The starting design was an 84-residue minibinder that laid a sheet of β-strands against the helices of a tail terminator protein from Gordonia. All structures and binding outcomes described here were computed rather than measured.

Target sequence: MSNDPLADVIAYVEPRLPDCYVADEAPPETAFEKRLPVVLIRDLPGGVDDMPWQSAFGALTEVFAFDVDVYAARREDCRAISRKLRRILAAMILDPNVAARSVTEVVGFARRPDHNKYIVRDGAEYELRRPYVT

Starting binder sequence: MSNEIKIEVEIEGDLVDVTFEISKNIEIDVIYLLKNKRFVLEVLVADDDDDDDHYYIVHQSEHDNPEEAIKALEEALKKYLKKR

Predicted starting complex, target first:
């Protein structure tokens, strides 16, 4: 477990999707289609840390909210990767490196519009809770 | 259509996923990370009217051993086979 939960999530997901480009930044627009399928994992604002008085002996809990996007050339590919990513994220609660106490799908996978009509995009929103790293 | 349950097994690295397709709209996943010997059970449901392939997680639990996971799977199967 590091003090960068986004990096820890990407390190968990990337080896489990070896045929995908998994990152926190999109590839350059000129290379984007060649890199498909692409999975982007990005911070969301608004995680709320648990307050210290909620645990008399407790370590503070970090709340990390993040967005996941799946881009593919075909609808069936995008859906298959999204379903696989959902399973990977469900199992993330088991991973000792992320050390999540909970992983919650806040907004389920759904089709998101993309400016490029030749790219299919699905996305979801997740929250994880874990102890602070000090 | 069929009364059969489609079962798919996928293994990717240290992740094992067993999927039970109960109907076109209902799926049960049993997910296992080999190195920690714990399980996640997940039930996904799609809306019949939803053309954008959206699935909702209606149940998610973790289990410390296979016996607990099997019991949870049996309960989920009993519940969701009735909803086919």

The binder's E10, E12, D14, D17, E27 and D29 formed salt bridges along a basic patch made of the target's R16, R83, K84 and R87. Beside it, the binder's L15 rested on target I88, while its L33, R38 and V40 gathered around target L94. A binder loop reached toward target R75, R79 and F109. Every substitution below was made in the binder.

The first design combined F39V and I57T and came out ahead in the prediction. Position 39 only grazed target L94 before and after, while position 57 stayed at the fringe of target E105 and now also brushed R86. Binder E10 and E12 even lost some contacts, so the interface did not explain the gain. Both substitutions were carried forward.

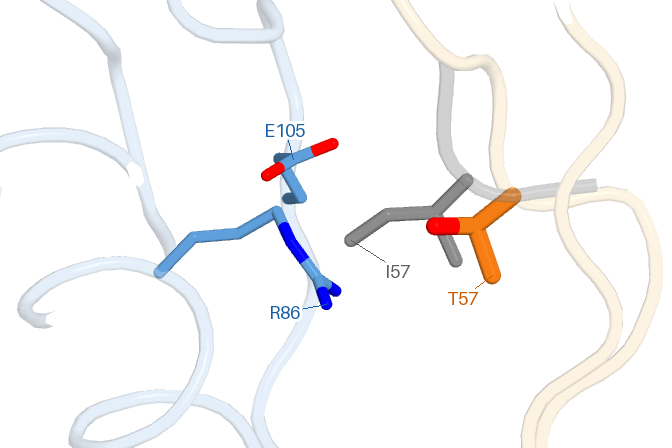
I57T near target R86 and E105, with the old side chain in gray, the new one in orange and target residues in blue. These views use one predicted model apiece and draw its polar contacts as dashes; the text counts only contacts that most of the models share.

T57Y was predicted to destabilize the complex, and no reliable binding arrangement emerged. Threonine had made only glancing contact with target R86 and E105, and a bulky ring may have been hard to fit there. Threonine stayed.

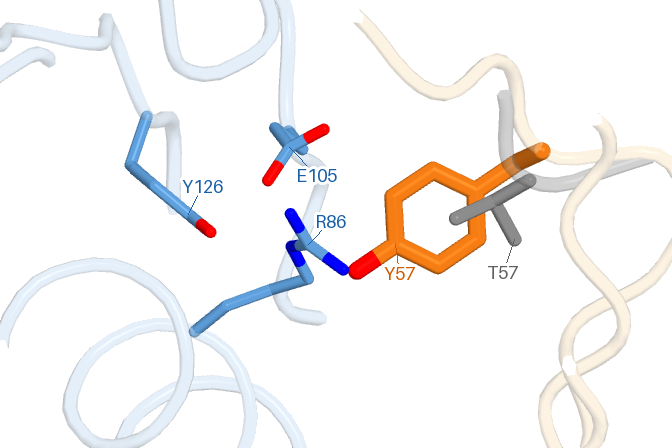
T57Y with target R86, E105 and Y126.

Pairing L15M with E42K put the design far behind the running best in the prediction, with its placement uncertain. L15 had leaned on target I88, and E42 had formed a salt bridge with target R86. Lysine would face that arginine with a like charge, a plausible problem, though methionine could also have contributed.

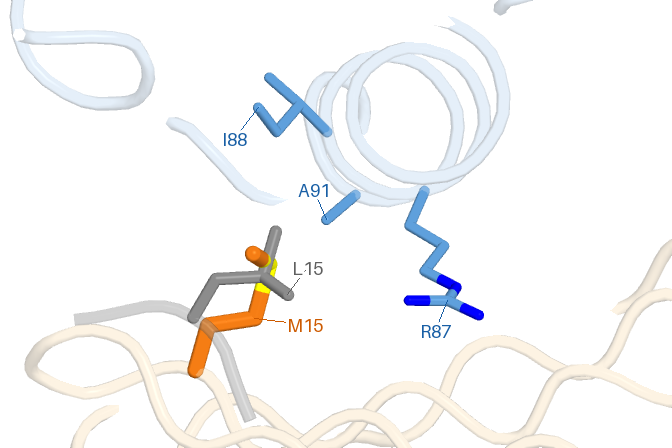
L15M with target R87, I88 and A91.

L44Q was predicted to be tolerated, leaving the design about level. Glutamine kept leucine's packing against target R86 and added a hydrogen bond, while binder H54 lost its bond to the backbone of target F109. The running best kept leucine.

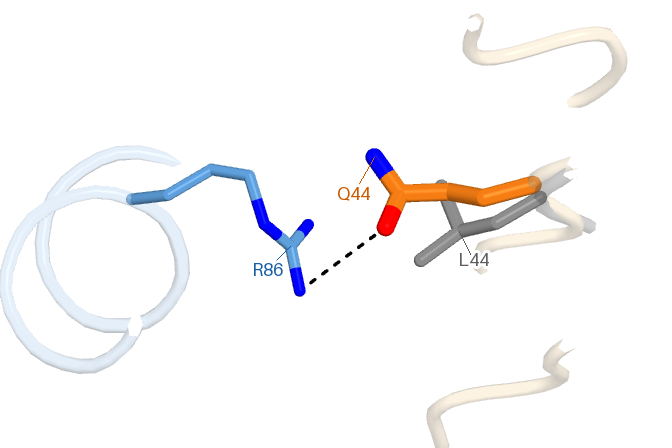
L44Q beside target R86.

Together, R38M and D52Q were predicted to be highly damaging, and the binder found no convincing position. R38 had lain against target L94, and the loop residue D52 had paired with target R75 and R79. Neutral glutamine cannot form those salt bridges, but the two changes could not be judged separately.

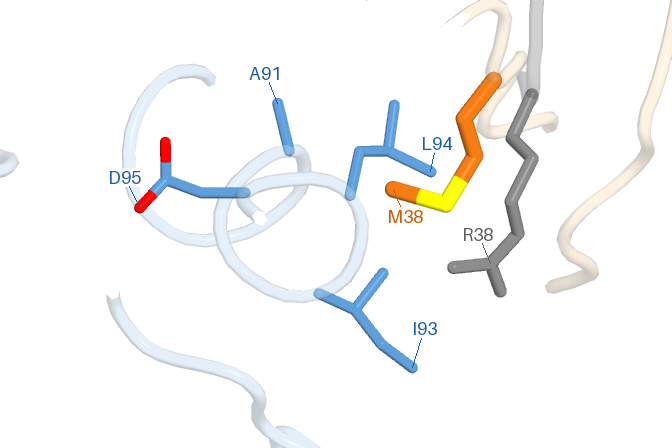
R38M laid onto the earlier design's pose, with target A91, I93, L94 and D95.

The design carrying E27D and E42H came out far behind in the prediction, without a dependable model of the complex. E27 had scarcely reached target R87, whereas E42 had paired with target R86. As with E42K, removing that acid may have mattered, but again a second substitution was present.

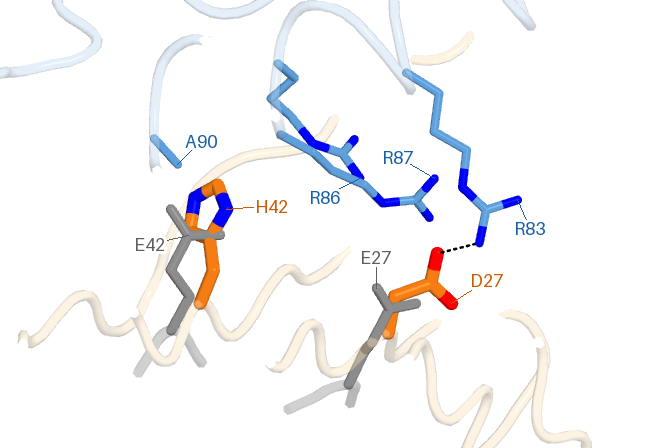
E42H and E27D with target R83, R86, R87 and A90.

D29Y alone was predicted to destabilize the complex severely, leaving the binder's placement unresolved. In the running best, this aspartate on the third strand formed a salt bridge with target R86. Tyrosine removed the charge and added bulk among the target's arginines, and either could account for the loss.

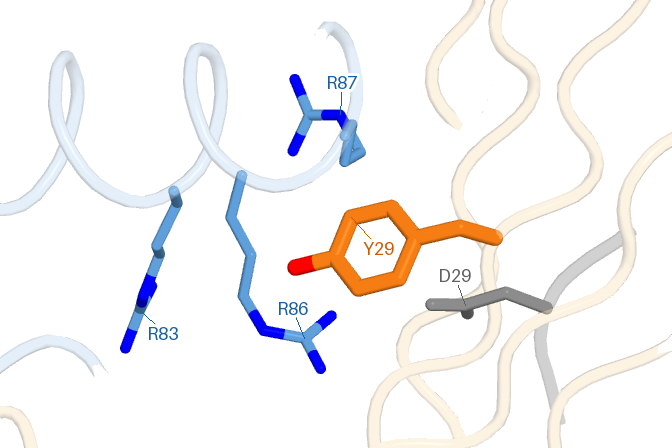
D29Y with target R83, R86 and R87.

With L15Y and V40K, the prediction fell far behind and offered no trustworthy arrangement. Both original side chains had made hydrophobic contacts, L15 with target I88 and V40 with target L94. A larger ring at one site or a charge at the other may have spoiled the fit.

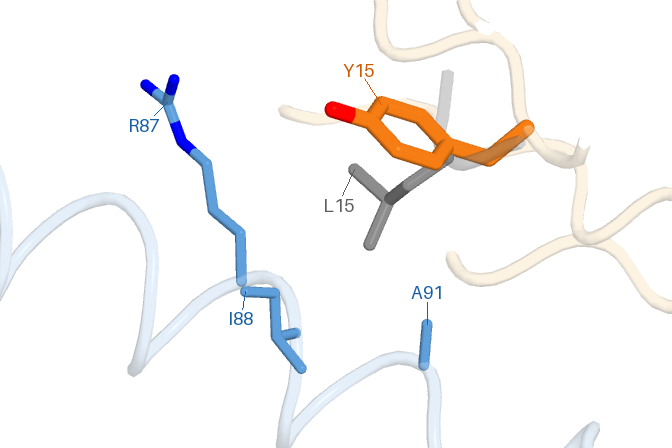
L15Y laid onto the earlier design's pose, with target R87, I88 and A91.

E12R with L33F was predicted to be very damaging, and how the chains would meet was unclear. Binder E12 had paired with target K84, an attraction that arginine would likely turn into repulsion. L33 had sat against target L94 and D95, where phenylalanine might have been crowded.

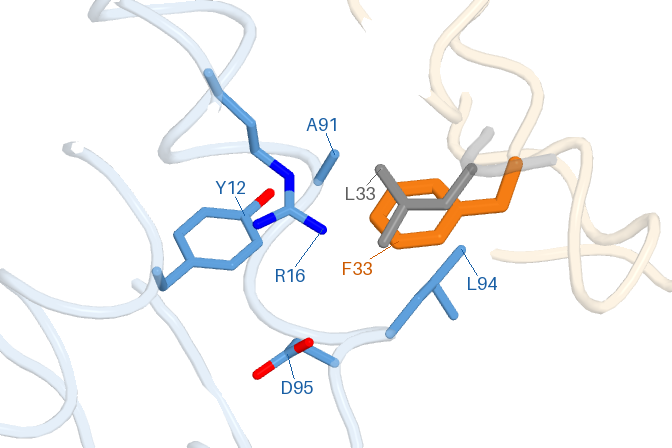
L33F with target Y12, R16, A91, L94 and D95.

L44E made little difference to the prediction and was not kept. Glutamate replaced packing on target R86 with a salt bridge, but binder D29 lost its own bridge to that arginine, amid other small rearrangements. The new acid may simply have taken over an existing partner.

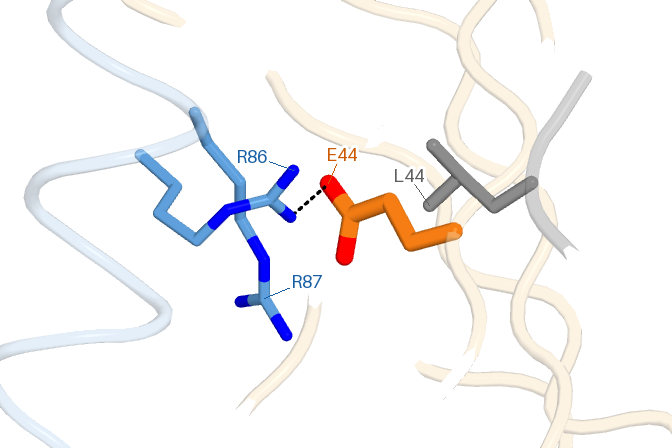
L44E with target R86 and R87.

Next came E12Y and N36T, which together were predicted to stabilize the complex greatly. Binder position 12 gave up its salt bridge to target K84, but the tyrosine lay against target R16, K84, R87 and I88 and hydrogen-bonded to R87. Arginine and lysine have long, partly hydrocarbon side chains that can cradle a ring. In the loop, position 36 traded a hydrogen bond to the backbone of target L94 for contact with P96. Binder L15 and I31 also gained contact with target A91. Neither substitution was tested alone, and both entered the running best.

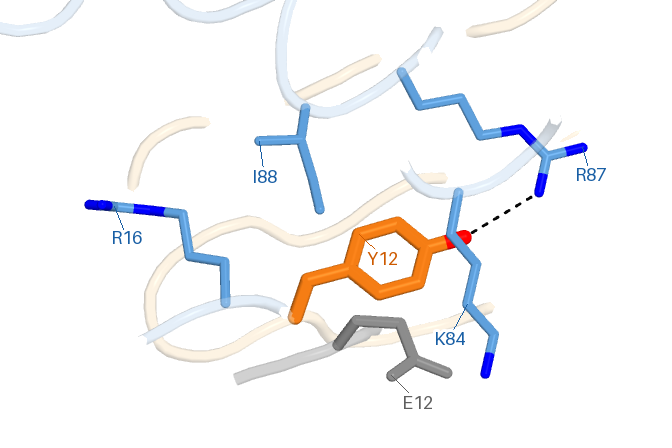
E12Y with target R16, K84, R87 and I88.

D29E plus R38M was predicted to be tolerated, with no real gain, and neither was retained. Glutamate preserved the salt bridges that D29 now made to target R86 and R87, and methionine covered target L94 as arginine had. This hinted that D52Q caused the earlier setback with R38M, although the binder had changed since.

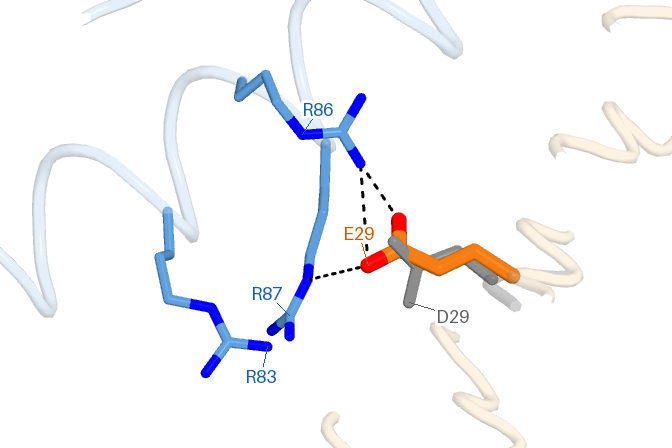
D29E with target R83, R86 and R87.

H54M left the prediction essentially unchanged. By now this loop histidine only skimmed target F109, and methionine merely brushed F109 and A110. Neither seemed to offer much, and histidine remained.

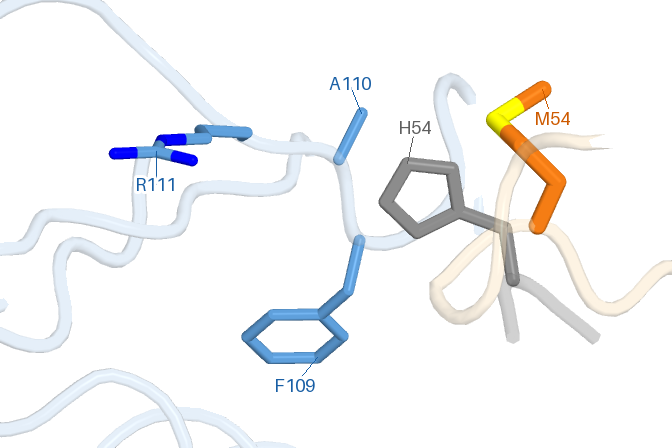
H54M with target F109, A110 and R111.

V40Y, on the fourth strand, came out behind in the prediction. The ring extended valine's contact with target L94 to A90 and I93, but binder L15 lost its packing on target R16, and binder L44 its packing on R86. The added bulk may have nudged the sheet out of place.

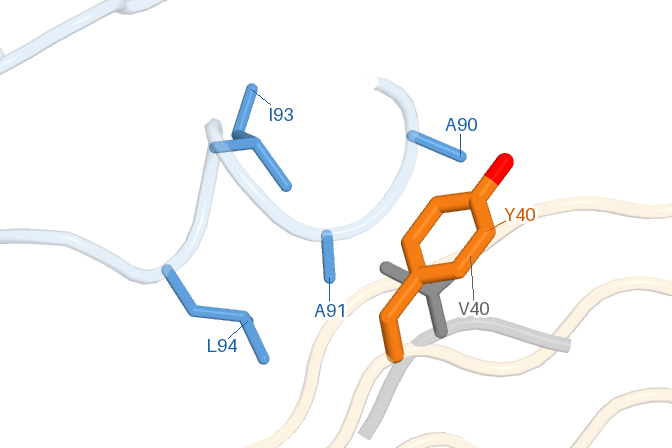
V40Y with target A90, A91, I93 and L94.

Combining L15Y and D29F was predicted to destabilize the complex sharply, with no credible docking. L15 had been nestled among target R16, I88 and A91, and D29 had bridged to target R86 and R87. The result echoed both earlier designs with rings at these positions, without separating their effects.

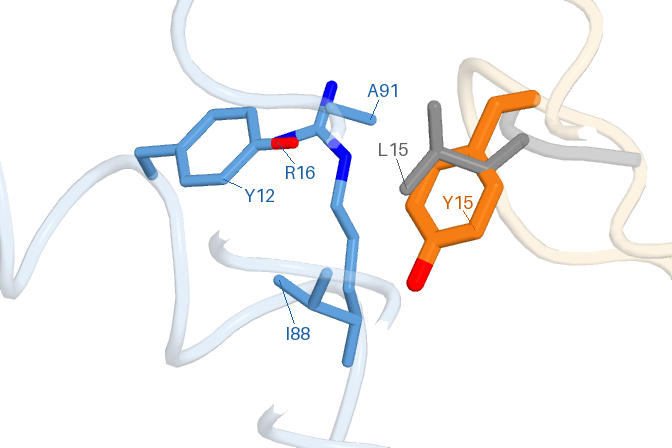
L15Y laid onto the earlier design's pose, with target Y12, R16, I88 and A91.

L15I with I31Q landed far behind in the prediction. Isoleucine lost leucine's contact with target I88 and only grazed the target's Y12, R16 and A91. Glutamine kept position 31 against target R87 and A91 and added a hydrogen bond to the R87 backbone. That bond apparently could not offset looser packing or a polar group in a hydrophobic spot.

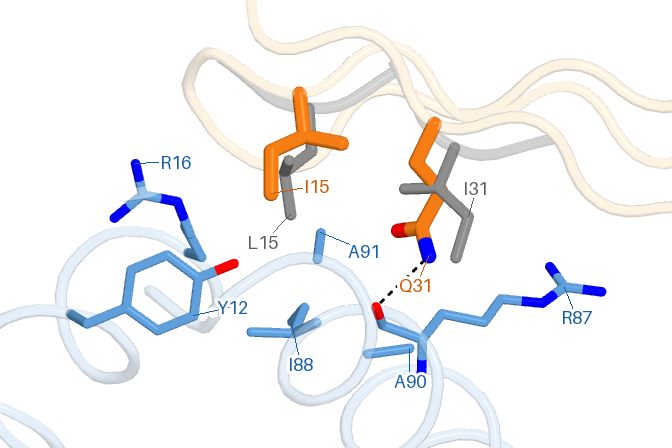
I31Q and L15I with target Y12, R16, R87, I88, A90 and A91.

For L15N and D29E, the predicted damage was large and the binder's position uncertain. Glutamate had already maintained the bridges to target R86 and R87 in another pairing. Suspicion therefore fell on asparagine, a polar replacement for the leucine that covered target I88 and A91.

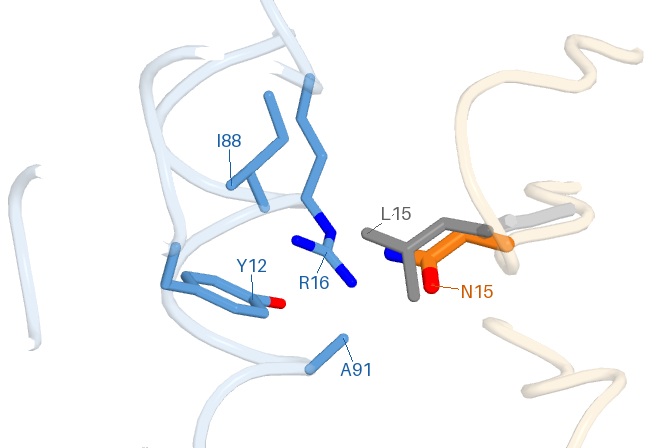
L15N with target Y12, R16, I88 and A91.

I31Y and D51Q together were predicted to be damaging. Loop position 51 had no lasting target contact either way. Tyrosine added target A90 to isoleucine's contacts with R87 and A91, but binder E10 lost its salt bridge to target R87, and binder Y12 its hydrogen bond there. The ring may have disturbed that network.

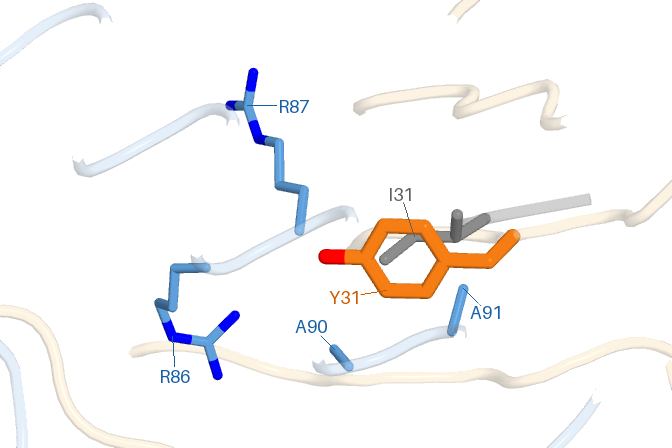
I31Y with target R86, R87, A90 and A91.

E8T was predicted to be advantageous and joined the running best. Neither side chain at this first-strand position touched the target consistently, so contacts gave no explanation. Threonine's preference for β-strands was one possible reason.

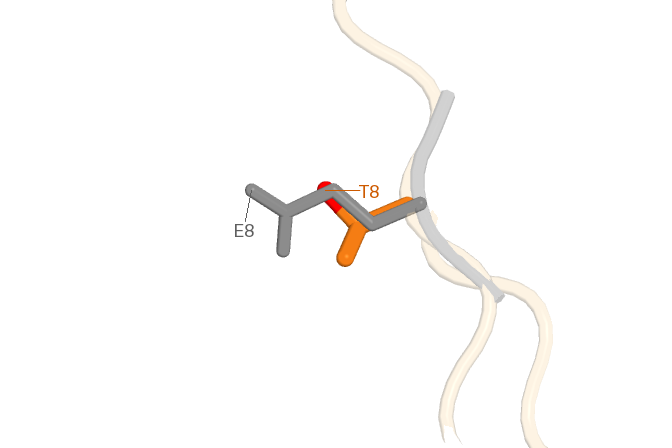
E8T, with no target residue close enough to be drawn.

The best design overall carried E8T, E12Y, N36T, F39V and I57T. It came out far ahead of the start in the prediction, with a confidently modelled interface.

Final binder sequence: MSNEIKITVEIYGDLVDVTFEISKNIEIDVIYLLKTKRVVLEVLVADDDDDDDHYYTVHQSEHDNPEEAIKALEEALKKYLKKR

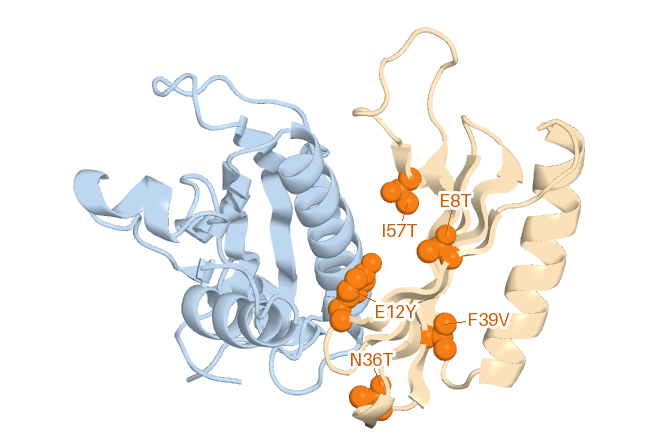
The final complex, with the target in pale blue, the binder in pale orange and the side chains that differ from the start as orange spheres.

The predictions favored a binder that met the target's R86 and R87 with acids and the neighboring hydrophobic surface with modestly sized side chains. Binder E10, D17, E27, D29 and E42 supplied those acids, while D14 and D53 paired with target R16 and R79. Position 29 accepted aspartate or, in one pairing, glutamate, but not the rings tried. Tyrosine at binder position 12, against target K84, R87 and I88, was favored together with threonine at 36, against target P96.

For the hydrophobic surface, the favored arrangement placed binder L15 on target I88 and A91, I31 on target R87 and A91, and L33 and V40 on target L94. Every design replacing L15 or E42 fell far behind in the prediction, though always with a second substitution. Positions 44 and 54 were more forgiving. The predictions argued against new positive charges facing the basic patch and against tyrosine at 29, 40 or 57, and extra contacts did not help when established ones were lost.